# Nanobody variants against the molecular chaperone TorD

Target, TorD from Gammaproteobacteria: MDMHEQATAVTSTAGSTVSGDTVPELRAQGAIHRLLARLLEQEIDADLLQLLRSDLREPLAAVGIGLDGLMPAAETTDGQILEALAEEYTGLLVAPGGVSPYFSVFETGCMFQHPCDRVVEAYHAAGWDYRRHYSGEFPDHIGTMLGFVGILFDAEADAREGITDADAEEIARQRTAFIVDLLAPWAPGWCRRAAQAALHPFYRQLLGLLEQMLWSEISALVDRRQLRDIQLSNRREPKKLDYNADFRKASGV

Starting nanobody: ELQLVESGGGLVQAGGSLTVSCAASGFISNLDTTGWSRQAPGKERELVAYILFLLTKAYEDTVKGRFTISRDNAKNTLYLQMNSLKPEDTAMYYCARRPFGKKEFQYWGQGTQVTVSG

The predicted pose of the binder on its target:
Amino acid sequence: MDMHEQATAVTSTAGSTVSGDTVPELRAQGAIHRLLARLLEQEIDADLLQLLRSDLREPLAAVGIGLDGLMPAAETTDGQILEALAEEYTGLLVAPGGVSPYFSVFETGCMFQHPCDRVVEAYHAAGWDYRRHYSGEFPDHIGTMLGFVGILFDAEADAREGITDADAEEIARQRTAFIVDLLAPWAPGWCRRAAQAALHPFYRQLLGLLEQMLWSEISALVDRRQLRDIQLSNRREPKKLDYNADFRKASGV
Amino acid sequence: ELQLVESGGGLVQAGGSLTVSCAASGFISNLDTTGWSRQAPGKERELVAYILFLLTKAYEDTVKGRFTISRDNAKNTLYLQMNSLKPEDTAMYYCARRPFGKKEFQYWGQGTQVTVSG
Repeated sequence: MDMHEQATAVTSTAGSTVSGDTVPELRAQGAIHRLLARLLEQEIDADLLQLLRSDLREPLAAVGIGLDGLMPAAETTDGQILEALAEEYTGLLVAPGGVSPYFSVFETGCMFQHPCDRVVEAYHAAGWDYRRHYSGEFPDHIGTMLGFVGILFDAEADAREGITDADAEEIARQRTAFIVDLLAPWAPGWCRRAAQAALHPFYRQLLGLLEQMLWSEISALVDRRQLRDIQLSNRREPKKLDYNADFRKASGV
Repeated sequence: ELQLVESGGGLVQAGGSLTVSCAASGFISNLDTTGWSRQAPGKERELVAYILFLLTKAYEDTVKGRFTISRDNAKNTLYLQMNSLKPEDTAMYYCARRPFGKKEFQYWGQGTQVTVSG
């Protein structure tokens, strides 16, 4: 019928590429990855709360992130809102009450194992000093890893605009490898489980958005067989932080 | 399945205004980039304007200041308000959607004709 013929006709003309827009998309992807990194690496402070209510309000609403739990009410002050956000942040992204946000812990139950080494190697191969850009004791924290993806999007945009002499295609390959090899095996599954544990609506929505973004990125970068393998990998039960093992290994290095 | 349907084209005098619309139905992701391209007779298809998932807008240089792209997420509808129209704006206008993470627009509507006389 008409709808199928129309879809087929659009698909058959899809080989025509509309160009001239890569840099704005790279910048937008860089911006959202840096914002997610900030939100996952640090508590929301008063300045960020105001930004979420103002300049970020409409962009975030467009992707499904509302202001539930972020607005004052008759008996809820900004101080109480910030305290609730800090408690949720601690429970999801710092303390080991739920699914750990560290690649090494998710995979092995221990900090600073082979998954972390692989992440640090990727940072060094790209010339990135992760210690300068955040609280750098934990290079394989989901927020740190997303921040690196954001930096690679911006670096590719800079190269394509001629701001740097860097090889834009090499940066794109580094970003692809990092997403596919180091984020894809665990990060979507972490997002789903963390969202299920989240009690604050802002963090639940944020983690849902991150999962959706990761699956969309992964789906664009891999074939169907690889995607199926990644989906299976994310169904595995994650390891939980072994405080005794983790503490012993950190002190032993 | 995703479907994109344009409307609102027609004949308009030079200097006039026109708004074209694109209704999207089926599977829709708010992370997608949505935009407009056009193809004039005997010319290649060219990108006119688009909205990124963070609501950043981009315009081709020859339409900046005259065209405004916007969207209504409640209606899943994309708009292009075209002011100060010129005969060279005459073209078939196509709605387009690019999935998040992809480099190229992959979904296109059938187009709506805009003809600027004078």

The site is mostly helical. TorD's A28, I32, P59, V63 and M213 offer a nonpolar surface, flanked by acidic E25 and E217 and by a loop carrying V18 and D21. The nanobody meets it with all three CDRs, while framework residues L47 and W108 rest on TorD's V18.

Numbering is sequential along each chain, with no antibody scheme, and all mutations are in the nanobody. Structures and binding rankings alike are computed predictions for each variant's interface, not measurements.

1. L31K/F53K/R98K/F100T. L31 lies against TorD's V63, Q212 and M213, and F53 against A28, Q29, I32 and V63. R98 forms a salt bridge with E25, and F100 covers Q29, M213, S216 and E217. The variant ranks far worse than the start and cannot be placed reliably. Putting charged or small polar groups in place of three hydrophobic ones probably dismantles the interface core.

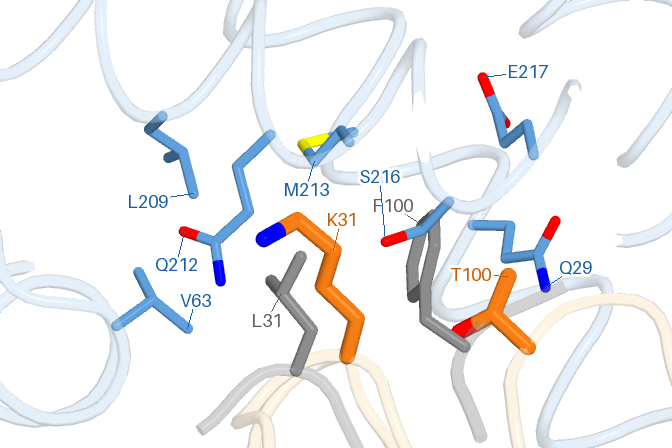
L31K/F100T overlaid on the earlier pose near TorD's V63 and M213, with old side chains gray, new ones orange and target residues blue. The close-ups each come from a single predicted structure, whose polar contacts are dashed; some don't hold up in repeat predictions, and the text doesn't count them.

2. K103R/E104Q/F105V. In CDR3, K103 sits near TorD's similarly charged R160, E104 has no lasting partner, and F105 grazes V18. This also ranks far worse, with no dependable binding pose. Such sparse contacts do not explain the loss.

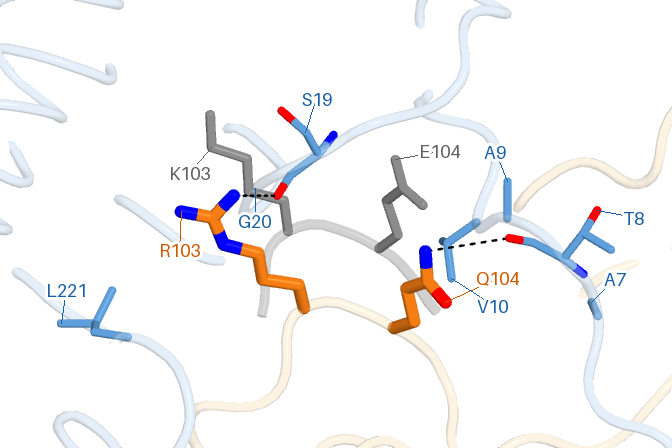
K103R/E104Q with TorD's A7 to V10, S19 and G20.

3. K57T/A58V/K103R. Neither K57 nor A58, in CDR2, touches TorD consistently, and K103 is near the target's R160. Ranking far better, the variant becomes the incumbent. In a shifted pose, V58 takes over contact with TorD's P24 from the nanobody's Y50, and R103 pairs with TorD's E156, though R160 remains close. Valine's added bulk may suit the proline ring, but no mutation can be credited alone.

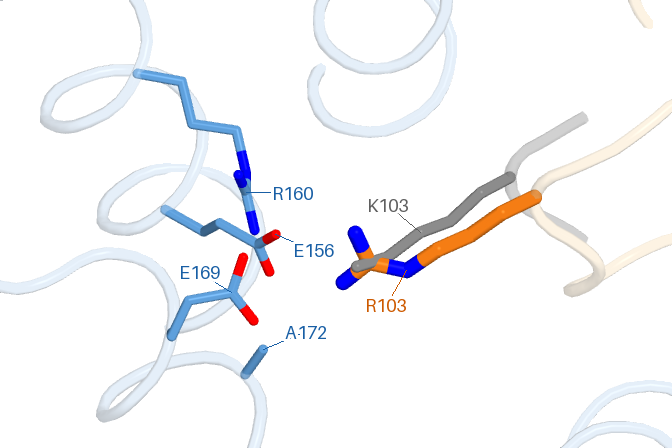
K103R with TorD's E156 and R160.

4. L54F/T56I/F100Y/K102R. L54 touches TorD's I32, P59 and V63, while T56 has no regular contact. F100 lies over Q29, M213, S216 and E217, and K102 on A220. The variant ranks better, and all four mutations carry forward. As the pose adjusts, F54 also reaches TorD's L60 and I56 meets A28. Y100 hydrogen-bonds to E217, and R102 to the backbone of S219. The gain plausibly comes from extending the packing while adding polar bonds.

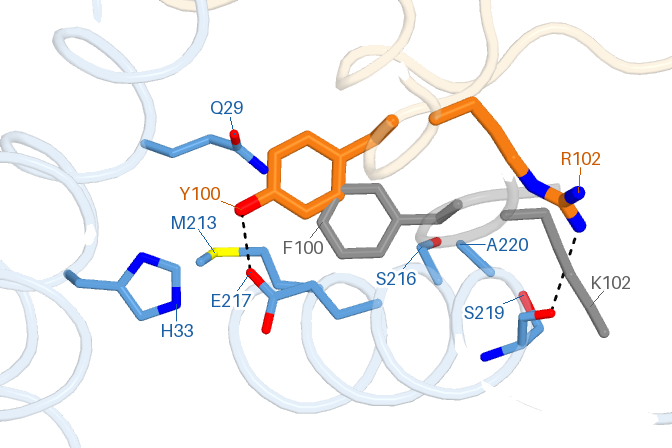
F100Y/K102R with TorD's M213, E217, S219 and A220.

5. L31W/L55H/R98I/R103T. L31 now nestles among TorD's V63, L209, Q212 and M213. L55 touches E58 and A62, R98 pairs with E25, and R103 no longer has a steady partner. The result ranks far worse, and its placement is uncertain. Tryptophan may be too large for the leucine's niche, and isoleucine cannot keep the salt bridge.

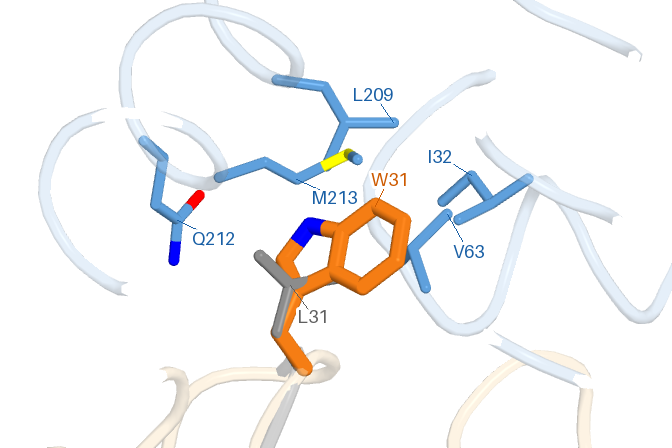
L31W overlaid on the earlier pose among TorD's V63, L209, Q212 and M213.

6. L52I/R98D/R102G. L52 rests on TorD's P24 and E25, R98 pairs with E25, and R102 holds S219 and A220. The variant ranks far worse and finds no convincing pose. Aspartate probably repels E25, while glycine gives up the arginine's side-chain contacts.

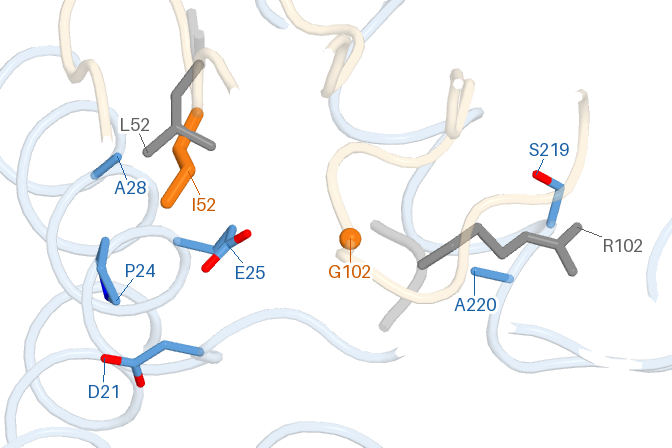
L52I/R102G overlaid on the earlier pose with TorD's P24, E25, S219 and A220.

7. L31I/L52H/R103T/E104Y. L31 fills its niche by TorD's L209, L52 meets P24 and E25, R103 is unpartnered, and E104 touches T17. Against the incumbent, this ranks far worse. The nanobody shifts: I31 loses V63 and L209, H52 loses P24, and the unchanged F53 leaves A28 and Q29. The thinner packing suggests that side-chain shape matters as well as hydrophobicity.

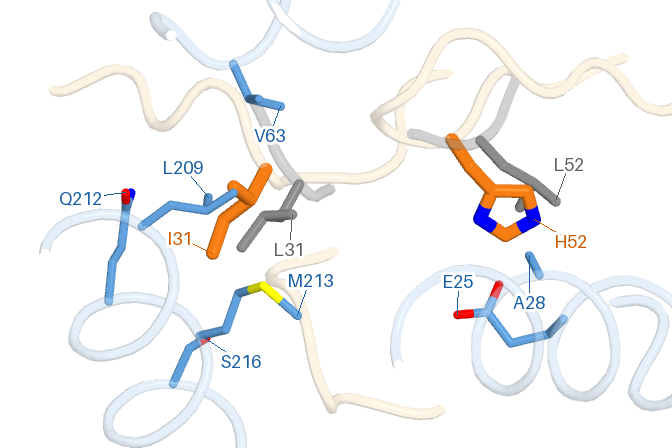
L31I/L52H with TorD's E25, V63, Q212 and M213.

8. L52S/V58A/Y100F/F105W. L52 and V58 both touch TorD's P24, Y100 bonds to E217, and F105 brushes V18. The combination ranks far worse. In the altered pose, S52 and A58 scarcely reach the target, and F100 loses the E217 bond and M213 contact, although its backbone bonds to S216. Shorter side chains around P24 and the missing hydroxyl are likely contributors.

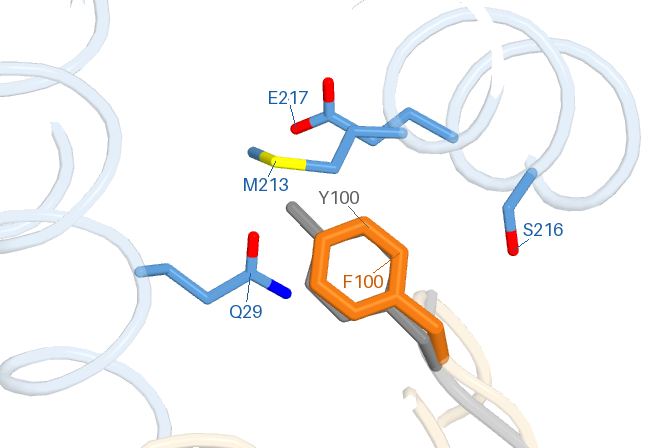
Y100F with TorD's Q29, M213, S216 and E217, the old binder overlaid on the new pose.

9. L31I/L52F/L55F/R98Y. The three leucines lie by TorD's L209, P24 and A62 respectively, and R98 pairs with E25. Again the variant ranks far worse. I31 keeps only Q212, F55 moves to I32, L35 and L56, and Y98 replaces the salt bridge with a hydrogen bond. The new rings find contacts but may push the loops out of register.

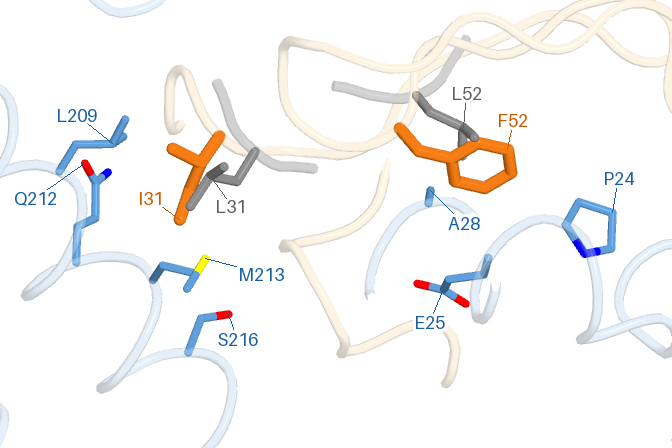
L31I/L52F with TorD's P24, E25, A28 and Q212.

10. L31Y/V58Y/E104T/F105L. L31 sits between TorD's V63 and M213, V58 on P24 and E104 on T17, while F105 skims V18. This set ranks far worse, leaving the pose unresolved. Crowding by the tyrosines is one possible cause.

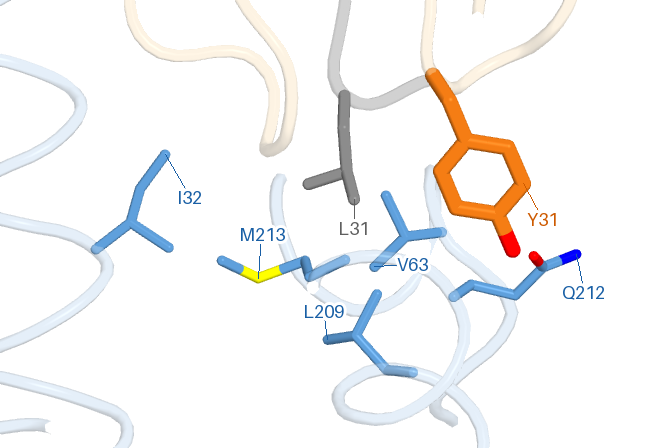
L31Y with TorD's I32, V63, L209 and M213.

11. Y50R/F53T/V58W/E104Y. Y50 bonds to the backbone of TorD's D21, and F53 covers A28, Q29 and I32. V58 touches P24, and E104 touches T17. The variant ranks worse. R50 keeps the D21 bond and gains a salt bridge to E25, and W58 stays on P24. However, T53 reaches only I32, and the shifted R102 loses its bond to S219. The extra charge pair apparently cannot offset these losses.

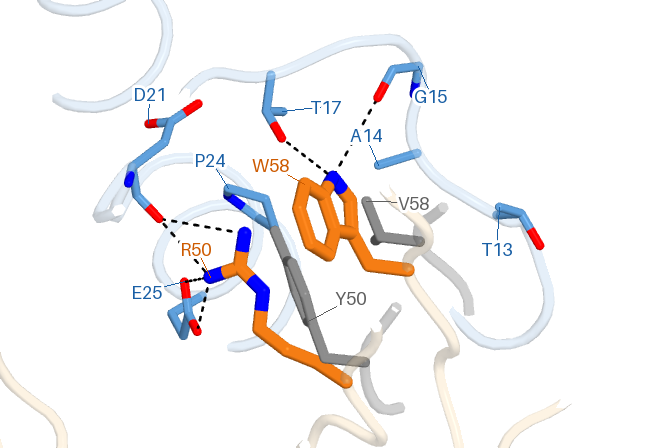
Y50R/V58W with TorD's D21, P24 and E25.

12. L31W/F54K/L55K/Y100T. L31 and Y100 share TorD's M213, F54 covers I32, P59, L60 and V63, and L55 meets E58 and A62. It ranks far worse, with no trustworthy placement. Lysine on a nonpolar patch, two lost rings and a bulky tryptophan could each contribute.

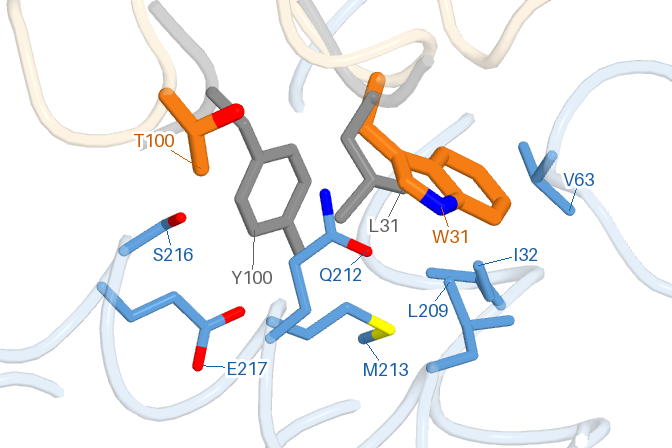
Y100T/L31W overlaid on the earlier pose with TorD's V63, M213 and E217.

13. L52I/L55G/R98K/Q106D. L52 contacts TorD's P24 and E25, L55 contacts E58 and A62, and R98 pairs with E25. Q106 has no consistent contact. The variant ranks better and becomes the incumbent. I52 and K98 preserve the old interactions, G55 hardly reaches A62, and D106 remains unpartnered. Elsewhere, L31 loses V63 and I56 loses A28, so the contacts do not explain the gain. The earlier losses involving L52I and R98K probably arose from their companion mutations.

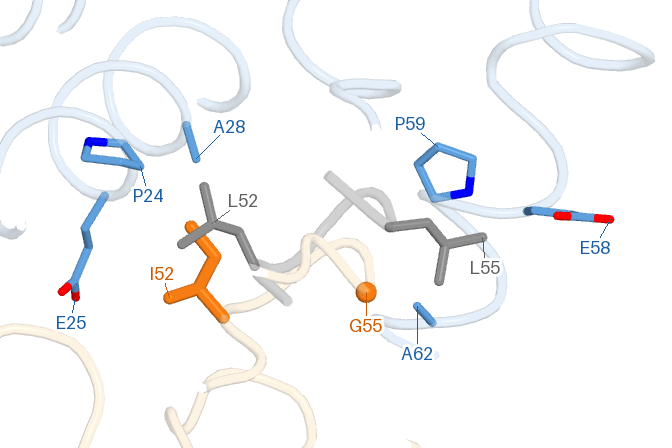
L52I/L55G with TorD's P24, E25, E58 and A62.

14. N30L/I52N/F53E/Y59M. N30 touches TorD's V63, I52 meets P24 and E25, and F53 spans A28, Q29, I32 and V63. Y59 has no stable contact. This ranks far worse and yields no reliable pose. Polar asparagine and charged glutamate are probably costly to bury here, especially near the acidic E25.

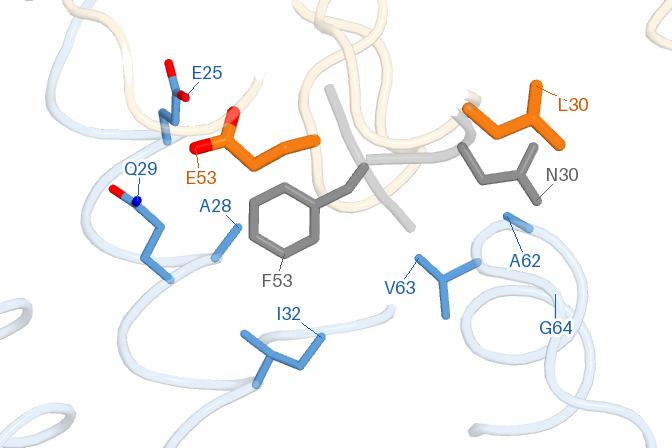
F53E/N30L overlaid on the earlier pose with TorD's A28, Q29, I32 and V63.

The best design is variant 13, which ranks far better than the start in predicted binding and carries L52I/L54F/L55G/T56I/K57T/A58V/R98K/F100Y/K102R/K103R/Q106D.

Final nanobody: ELQLVESGGGLVQAGGSLTVSCAASGFISNLDTTGWSRQAPGKERELVAYIIFFGITVYEDTVKGRFTISRDNAKNTLYLQMNSLKPEDTAMYYCARKPYGRREFDYWGQGTQVTVSG

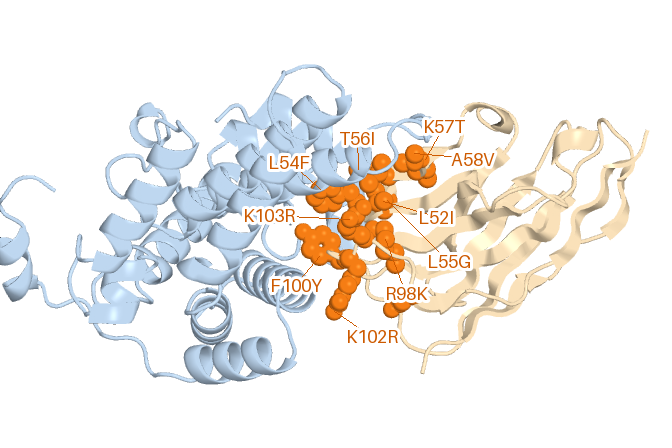
The final complex, with TorD pale blue, the nanobody pale orange and side chains that differ from the start as orange spheres.

Because mutations always come in groups, preferences at single positions are inferences. The predictions favor a hydrophobic core on the nanobody: leucine at 31 against TorD's L209 and M213, and phenylalanines at 53 and 54 over I32 and V63. They also favor medium aliphatic residues at 52 and 58 beside TorD's P24, lysine or arginine at 98 for E25, tyrosine at 100 for E217, and arginine at 102 for the S219 backbone. Position 55 can do without a side chain. They disfavor charge in the core, bulky rings or isoleucine at 31, polar residues at 52 or 53, and loss of the positive charge facing E25.